# Mutating a minibinder against ClpS

The target is the ATP-dependent Clp protease adapter protein ClpS from Herpetosiphon.

Target sequence: MNTRRDVATAEPQTTTDVELDFITLSDEELEKPYRVILQNDDITPMEVVVWVLEKVFEQSFEQAKRIMIEAHVKGHALVTILPFKEASARVYSAQSRARDMGFPLVLFLEPDF

Starting binder: QDKKYTVVRVKLRDHKKNIEFPAAFIVKKKDSKELIKKLKKVKSEEELFALYEKYFLKFLKSQ

In silico complex, binder last:
């Protein structure tokens, strides 16, 4: 009996790459403000983006629309500025909620200091 | 208690879909080497998010 075809290809093709960077933060730096940035994607529906911005980041409907449009036009948009712990929790919540609906929505953080 | 944590920033680029998936992990300094090794082997957004969820929940429990 033949062995299973393609068993030897346990590692799929390398069409992805990973870029890494890291910094060590003090407890004080974790309390400083971070920019929450929405990254555009062509998969997540615009109404889902708006809903997440309203629900998770407490943006008004009009602000959420402007942020979504800016991300679509410019590739990225500032959502809000929050301390790292709160920003991280809200980013996780937003991304988790989007994935519950089947969408790979991404937000990321960068220092505002 | 200065510098107990390392923030690991990652960008997963999927060349087929021309999509990037940035993420920022916050981990205790002792755990960063293991995380970096796992991140270098990530091949999909699903794998990346699974790691992100695991380490974020670990961070929350440590607070």
């Amino acid at each position: 009996m033949n062995t299973r075809r393609d068993v030897a290809t346990a590692e799929p093709q390398t069409t992805t790459d990973v870029e890494l960077d890291f910094i060590t933060l003090s407890d004080e730096e974790l309390e400083k403000p971070y920019r929450v940035i929405l990254q555009n994607d062509d998969i997540t529906p615009m109404e889902v983006v708006v809903w997440v911005l309203e629900k998770v980041f407490e943006q008004s409907f009009e602000q959420a629309k402007r942020i979504m449009i800016e991300a679509h036009v410019k590739g990225h948009a500032l959502v809000t500025i929050l301390p790292f712990k709160e920003a991280s929790a809200r980013v996780y919540s937003a991304q988790s909620r989007a994935r519950d609906m089947g969408f790979p929505l991404v937000l990321f953080l960068e220092p505002d200091f | 208690q200065d510098k107990k944590y390392t923030v690991v920033r990652v960008k997963l680029r999927d060349h087929k879909k021309n999509i990037e998936f940035p993420a920022a992990f916050i981990v205790k300094k002792k755990d960063s080497k293991e995380l970096i090794k796992k991140l270098k082997k990530v091949k999909s957004e699903e794998e990346l998010f699974a790691l992100y969820e695991k380490y974020f929940l670990k961070f929350l429990k440590s607070q």

All structures and binding changes here are computed predictions, not experimental observations.

## Step 1: Phe56Tyr

Should Phe56Tyr be carried forward?

Result: Yes. It is predicted to boost binding, and the variant becomes the incumbent, the design that new mutations build on and are compared with.

In the binder's second helix, Phe56 rests against target Ser88, Ala89 and Tyr92. Tyrosine stays against Ser88 and Tyr92, and its added hydroxyl allows a hydrogen bond to the Ala89 backbone. Farther away, binder Lys3 and Lys4 gain contacts, while binder Glu20 loses a hydrogen bond to target Gln39, so the benefit may not be purely local.

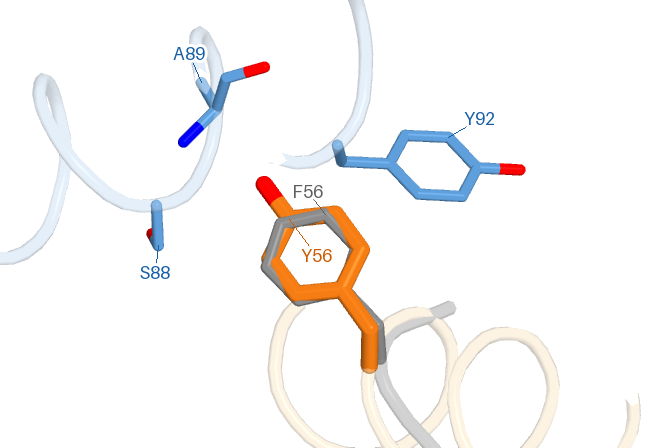
Phe56Tyr, with the old side chain in gray, the new one in orange, and target Ser88, Ala89 and Tyr92 in blue. Throughout, dashed lines are the polar contacts of just the one model drawn; some don't hold up in repeat predictions, and the text doesn't count them.

## Step 2: Ile36Leu, Glu45Gly and Tyr56Trp

True or false: with Ile36Leu, Glu45Gly and Tyr56Trp, predicted binding falls short of the incumbent's?

Result: True, the variant is predicted to bind less well.

Leu36, in the binder's first helix, meets target Phe22 more fully, and Trp56 reaches target Val91 but gives up the hydrogen bond to Ala89. Glycine at binder position 45 loses the salt bridge to target Arg99 and the contact with Pro104, and it generally destabilizes helices. Any of these losses could contribute.

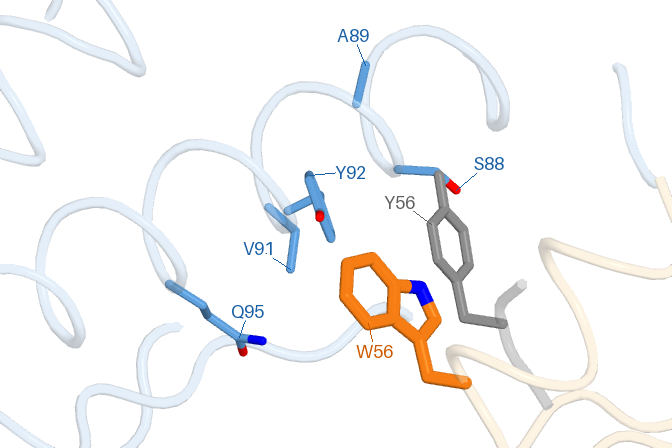
Tyr56Trp beside target Ser88, Ala89, Val91, Tyr92 and Gln95.

## Step 3: Val8Ile

What is the effect of Val8Ile on predicted binding?

Result: Negative. The incumbent stays.

Val8, in the binder's first strand, only grazes target Leu20, Asp21 and Phe22. The larger isoleucine settles against Phe22, but binder Lys3 loses its salt bridge to target Glu29, and binder Tyr5 lets go of target Asp27. The extra bulk may shift the start of the strand.

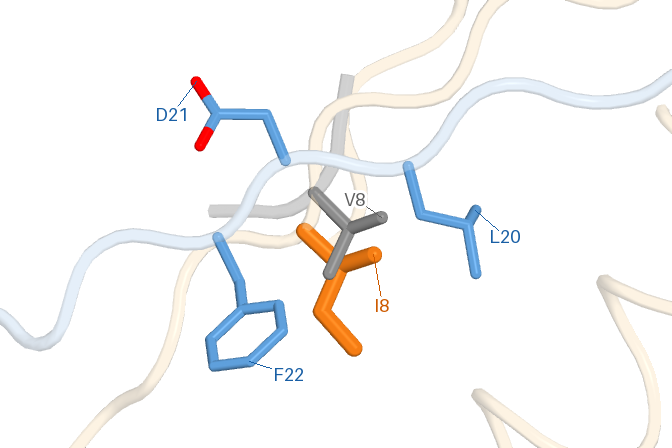
Val8Ile facing target Leu20, Asp21 and Phe22.

## Step 4: Arg9Asn, Lys40Gly and Glu53Leu

Is the variant with Arg9Asn, Lys40Gly and Glu53Leu a gain or a loss?

Result: A large predicted loss.

In the incumbent, Arg9 pairs backbones and forms a salt bridge with target Asp21, Lys40 lies against target Leu20, and Glu53 hydrogen-bonds to target Tyr92. The variant cannot be placed reliably on the target, so its contacts are unknown. Disturbing the first strand and both helices at once may remove too much support.

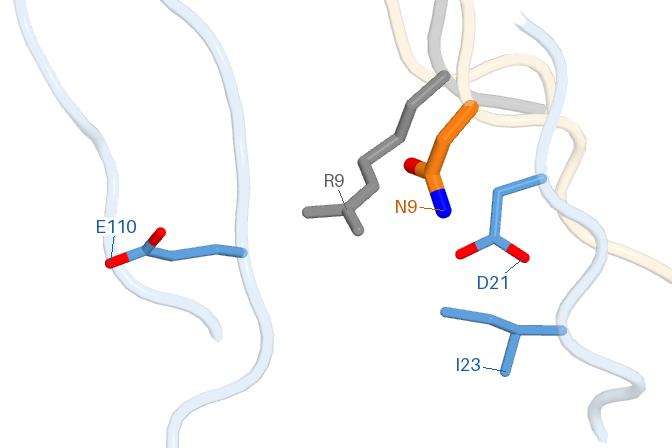
Arg9Asn with target Asp21, Ile23 and Glu110.

## Step 5: Val8Ile, His15Tyr and Ile26Val

Do Val8Ile, His15Tyr and Ile26Val compromise binding?

Result: Yes, predicted binding is compromised.

Binder Ile8 again meets target Phe22. In the binder's loop, Tyr15 preserves histidine's contacts with target Thr15, Thr16 and Asp17, and in its second strand, Val26 still touches target Phe84. These contacts do not explain the decline, though Val8Ile is a suspect because it is unfavorable alone.

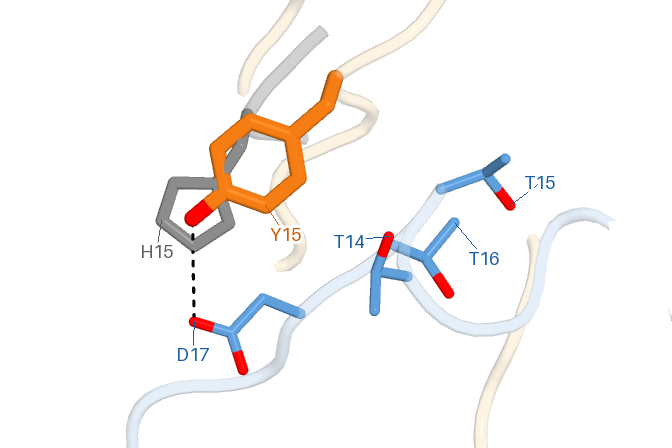
His15Tyr alongside target Thr14, Thr15, Thr16 and Asp17.

## Step 6: His15Tyr

Is His15Tyr worth adopting by itself?

Result: It is optional. Predicted binding is about the same, and the incumbent keeps histidine.

Tyrosine retains the backbone hydrogen bond to target Thr15 and still lies along Thr15, Thr16 and Asp17. The hydrogen bond to Asp17 disappears at no evident cost, suggesting that this loop depends more on its backbone and general fit.

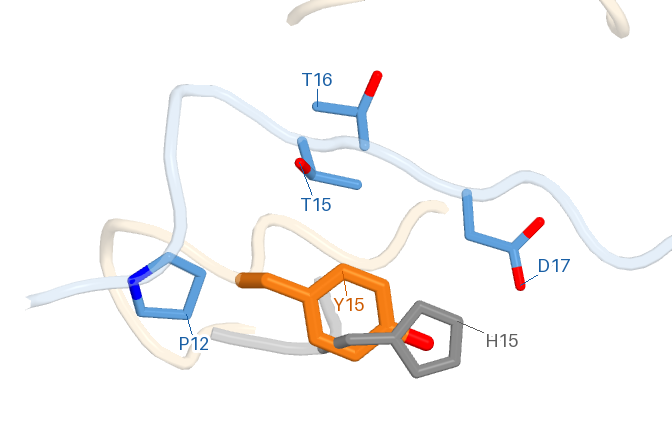
His15Tyr with target Pro12, Thr15, Thr16 and Asp17.

## Step 7: Pro22Thr

True or false: with Pro22Thr, the binder no longer matches the incumbent?

Result: True, it is expected to bind less well.

Pro22, in the binder's second strand, sits against target Gln39 and Val106. Threonine touches target Phe108 instead, while binder Phe21 picks up Val106 and binder Glu45 loses target Pro104. Threonine's hydroxyl finds no partner on the target here, which may make it a poor exchange for rigid, nonpolar proline.

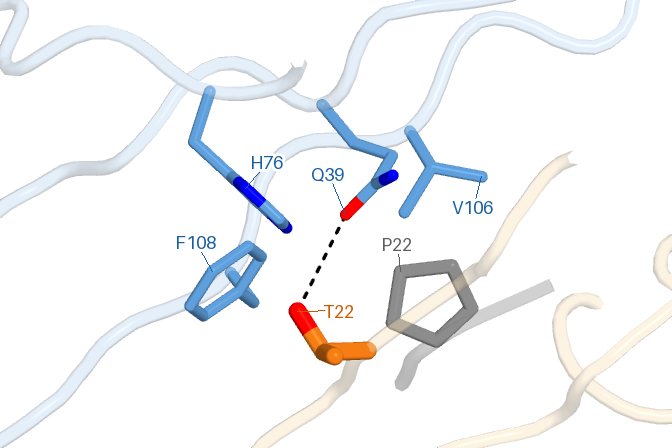
Pro22Thr among target Gln39, His76, Val106 and Phe108.

## Step 8: Val7Leu, Pro22Thr and Ala24Asn

What is the combined effect of Val7Leu, Pro22Thr and Ala24Asn?

Result: Strongly positive for predicted binding. All three join Tyr56 in the new incumbent.

In the binder's first strand, Leu7 keeps the backbone pairing with target Ile23 and extends valine's nonpolar contact with target Leu25 to Ile23 and Phe84. In the second strand, Ala24 hardly reaches target Phe108, whereas Asn24 touches target Leu109 and hydrogen-bonds to its backbone. Binder Thr22 again meets Phe108, but now also hydrogen-bonds to target Gln39.

A mutation that hurts alone can thus belong to a favorable combination. Its companions may position threonine better, or simply outweigh its cost; no single mutation can be given the credit.

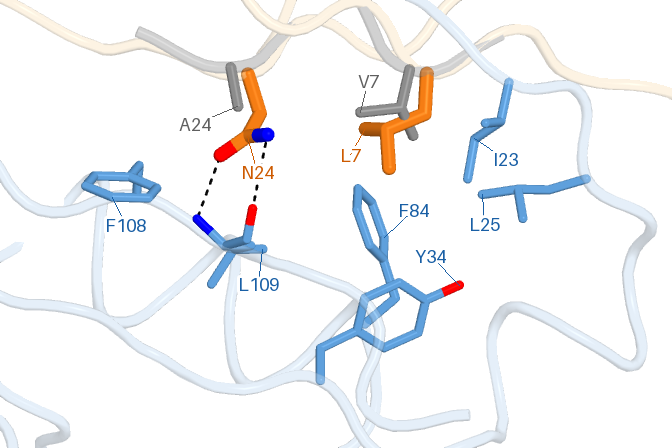
Val7Leu and Ala24Asn with target Ile23, Leu25, Tyr34, Phe84, Phe108 and Leu109.

## Step 9: Lys4His, Glu45Trp and Phe49Asn

Do Lys4His, Glu45Trp and Phe49Asn add up to a gain or a loss?

Result: A large loss in computed binding.

At the start of the binder's first strand, His4 replaces a salt bridge to target Asp27 with a hydrogen bond and loses the backbone pairing with target Leu25. Binder Lys3 also loses its salt bridge to target Glu29. On the second helix, Trp45 trades the salt bridge to target Arg99 for contact with Pro104, while Asn49 hydrogen-bonds to Arg99 but leaves target Gln95. The new contacts apparently cannot repay the lost charge pairs and packing.

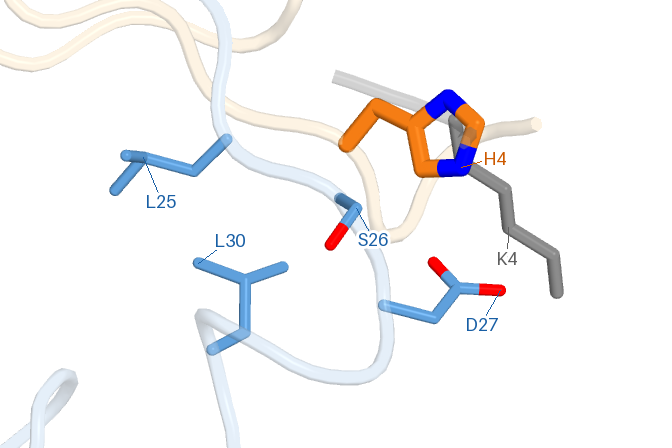
Lys4His near target Leu25, Ser26, Asp27 and Leu30.

## Step 10: Tyr56Leu

Does Tyr56Leu compromise binding?

Result: No, modelled binding is essentially intact. The incumbent keeps tyrosine.

Leucine lies against target Ser88 and Tyr92 without the hydrogen bond to Ala89, and binder Phe49 gains contact with Tyr92. Neither an aromatic ring nor that bond seems essential at position 56 in this background, which cautions against crediting step 1 to the hydroxyl alone.

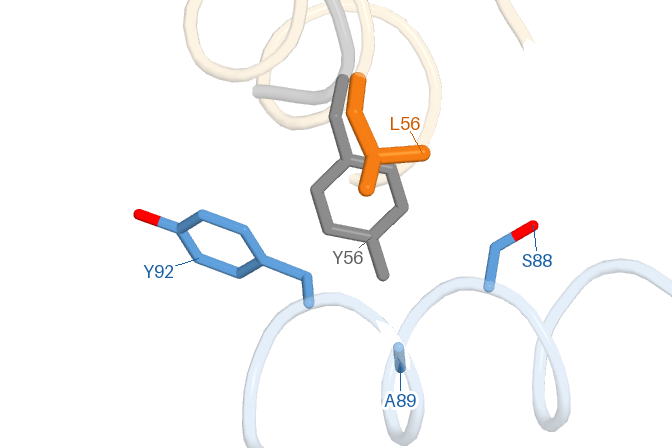
Tyr56Leu beside target Ser88, Ala89 and Tyr92.

## Step 11: Gln1Thr, Arg9Tyr and Phe49Asn

Should Gln1Thr, Arg9Tyr and Phe49Asn go into the design?

Result: No, they are predicted to undermine binding severely.

Binder Tyr9 keeps the backbone pairing with target Asp21, but a neutral ring cannot replace arginine's salt bridges to Asp21 and Glu110. Asn49 only brushes target Arg99, where phenylalanine covers both Gln95 and Arg99. Thr1 loses contact with target Glu28, and binder Lys3 disengages too. Lost charge pairing and a smaller side chain on the helix are both plausible causes.

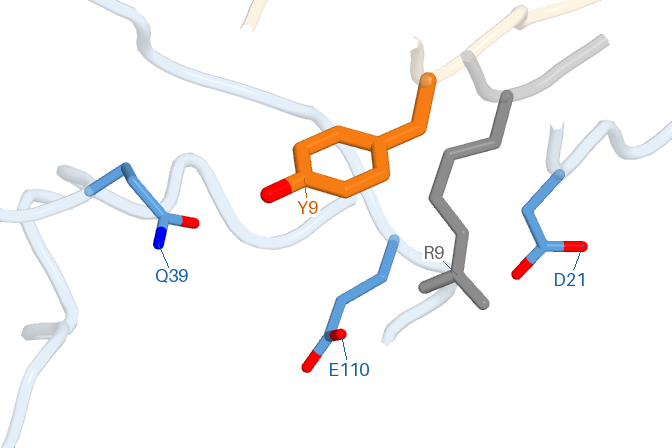
Arg9Tyr with target Asp21, Gln39 and Glu110.

## Step 12: Asp14Thr, Leu57Met and Phe59Glu

True or false: Asp14Thr, Leu57Met and Phe59Glu leave the binder behind the incumbent?

Result: True, predicted binding is far weaker.

In the incumbent, Asp14 ends the first strand and only skims the target. On the second helix, Leu57 touches target Tyr92, and Phe59 rests on target Phe84 and Lys85. No dependable bound structure emerges for the variant. Placing a charge beside nonpolar Phe84 could be costly, but that mutation is not tested alone.

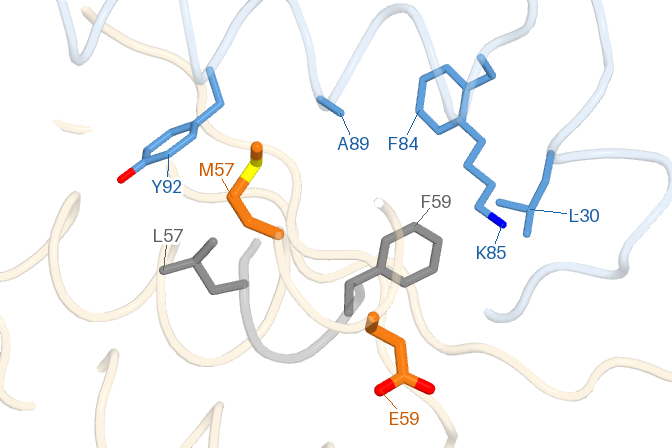
Phe59Glu and Leu57Met with target Leu30, Phe84, Lys85, Ala89 and Tyr92.

## Step 13: Ile36Val, Lys40Asp and Tyr56Met

What effect do Ile36Val, Lys40Asp and Tyr56Met have on binding?

Result: A strongly negative one, by prediction.

Binder Val36 still touches target Phe22, and Met56 keeps the same target neighbors as the tolerated leucine. Asp40, however, scarcely reaches target Leu20, and binder Arg9 loses its salt bridge to target Glu110. Lysine's long hydrocarbon stem and positive tip probably suit this acidic target strand better than a short carboxylate, although the other mutations may share the blame.

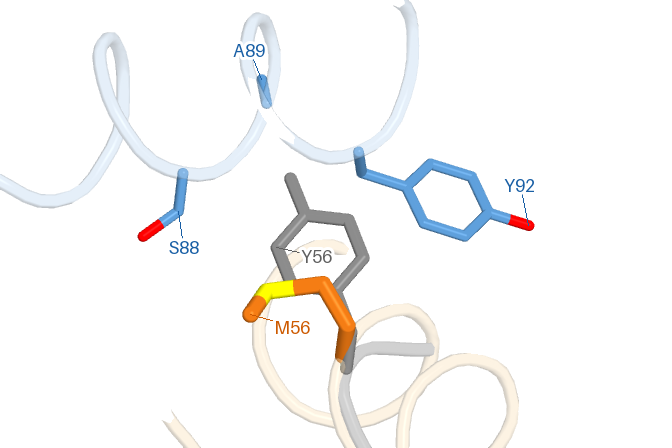
Tyr56Met next to target Ser88, Ala89 and Tyr92.

## Step 14: Leu57Phe

Is Leu57Phe a gain or a loss?

Result: Seemingly neither. The prediction is a wash, and leucine stays.

Both side chains lean on target Tyr92, and the ring finds no additional partner. Next door, binder Tyr56 trades its hydrogen bond to target Ala89 for simple contact. Either nonpolar residue appears sufficient at position 57.

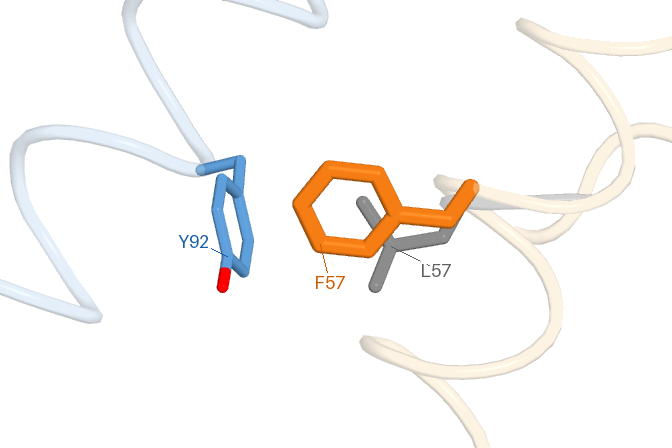
Leu57Phe beside target Tyr92.

## Step 15: Asp2Lys, Val8Ile and Leu39Ile

Is binding compromised by Asp2Lys, Val8Ile and Leu39Ile?

Result: No, it is predicted to stay about level, and the incumbent is retained.

Binder position 2 remains at the fringe of the interface. Ile39, in the first helix, keeps leucine's contact with target Leu20. Binder Ile8 touches Leu20 as well as Phe22, while binder Val10 loses Leu20, so packing seems mostly redistributed. The earlier penalty for Val8Ile is not apparent, perhaps because the background or the accompanying mutations offset it.

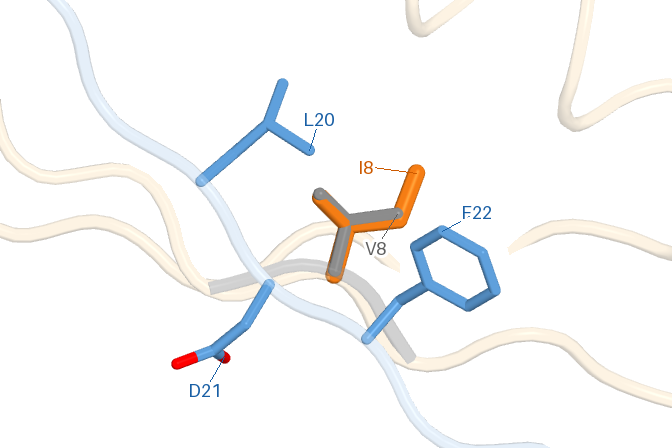
Val8Ile alongside target Leu20, Asp21 and Phe22.

## Step 16: Tyr56Trp

Should Tyr56Trp be adopted on its own?

Result: No, it is expected to weaken binding greatly.

Tryptophan contacts target Ser88, Ala89 and Tyr92 but loses the hydrogen bond to Ala89. Leucine loses that bond harmlessly, so bulk is the likelier problem. Distant binder residues Lys4 and Tyr5 lose packing along target Leu25 to Asp27, suggesting that the larger ring shifts how the binder sits.

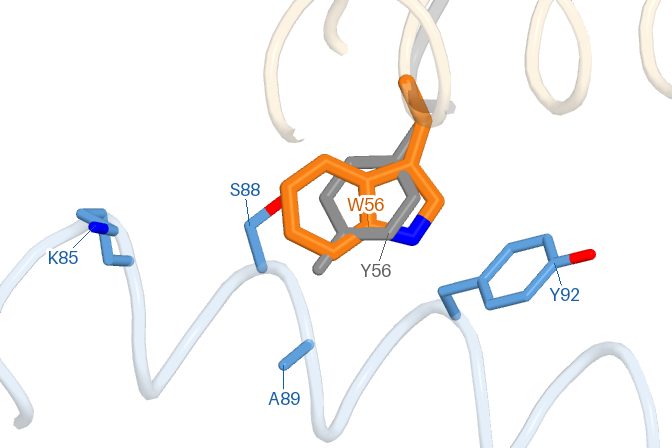
Tyr56Trp with target Lys85, Ser88, Ala89 and Tyr92.

## The final design: Val7Leu, Pro22Thr, Ala24Asn and Phe56Tyr

The best design overall is the incumbent from step 8, which is predicted to bind far better than the starting binder and has a confidently modelled interface.

Final sequence: QDKKYTLVRVKLRDHKKNIEFTANFIVKKKDSKELIKKLKKVKSEEELFALYEKYYLKFLKSQ

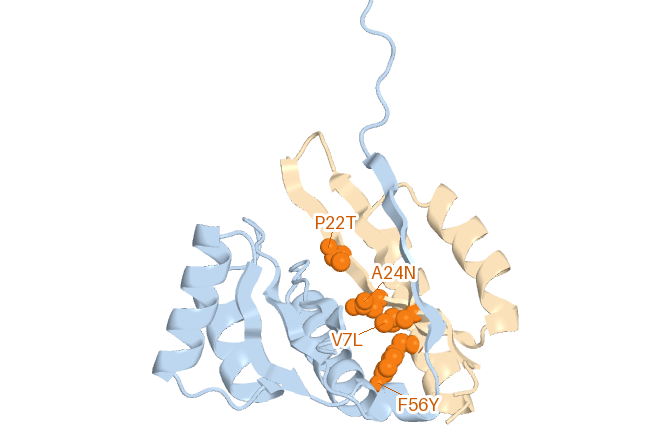
The whole final complex, with the target in pale blue, the binder in pale orange and the side chains that differ from the start as orange spheres.

## What this target wants from a binder

The predictions favor a first strand that pairs backbones with target Asp17 to Leu25, with positive side chains facing the target's acids: binder Lys3 to Glu29, Lys4 to Asp27, and Arg9 to Asp21 and Glu110. As a set, they favor nonpolar Leu7 against target Ile23, Leu25 and Phe84, and small polar Thr22 and Asn24 bonding to target Gln39 and the Leu109 backbone.

On the helices, the favored design covers target Leu20 and Phe22 with Ile36, Leu39 and the stem of Lys40. It meets target Arg99 with acidic Glu45 and aromatic Phe49, and target Phe84 with Phe59, though the evidence for these positions comes from combined mutations. Near target Tyr92, single mutations support tyrosine or leucine at binder position 56 and leucine or phenylalanine at 57.

The predictions argue against tryptophan at 56, against Pro22Thr or Val8Ile alone in the backgrounds tested, and against combinations that strip away the salt bridges or put small or acidic residues at binder positions 40, 49 and 59.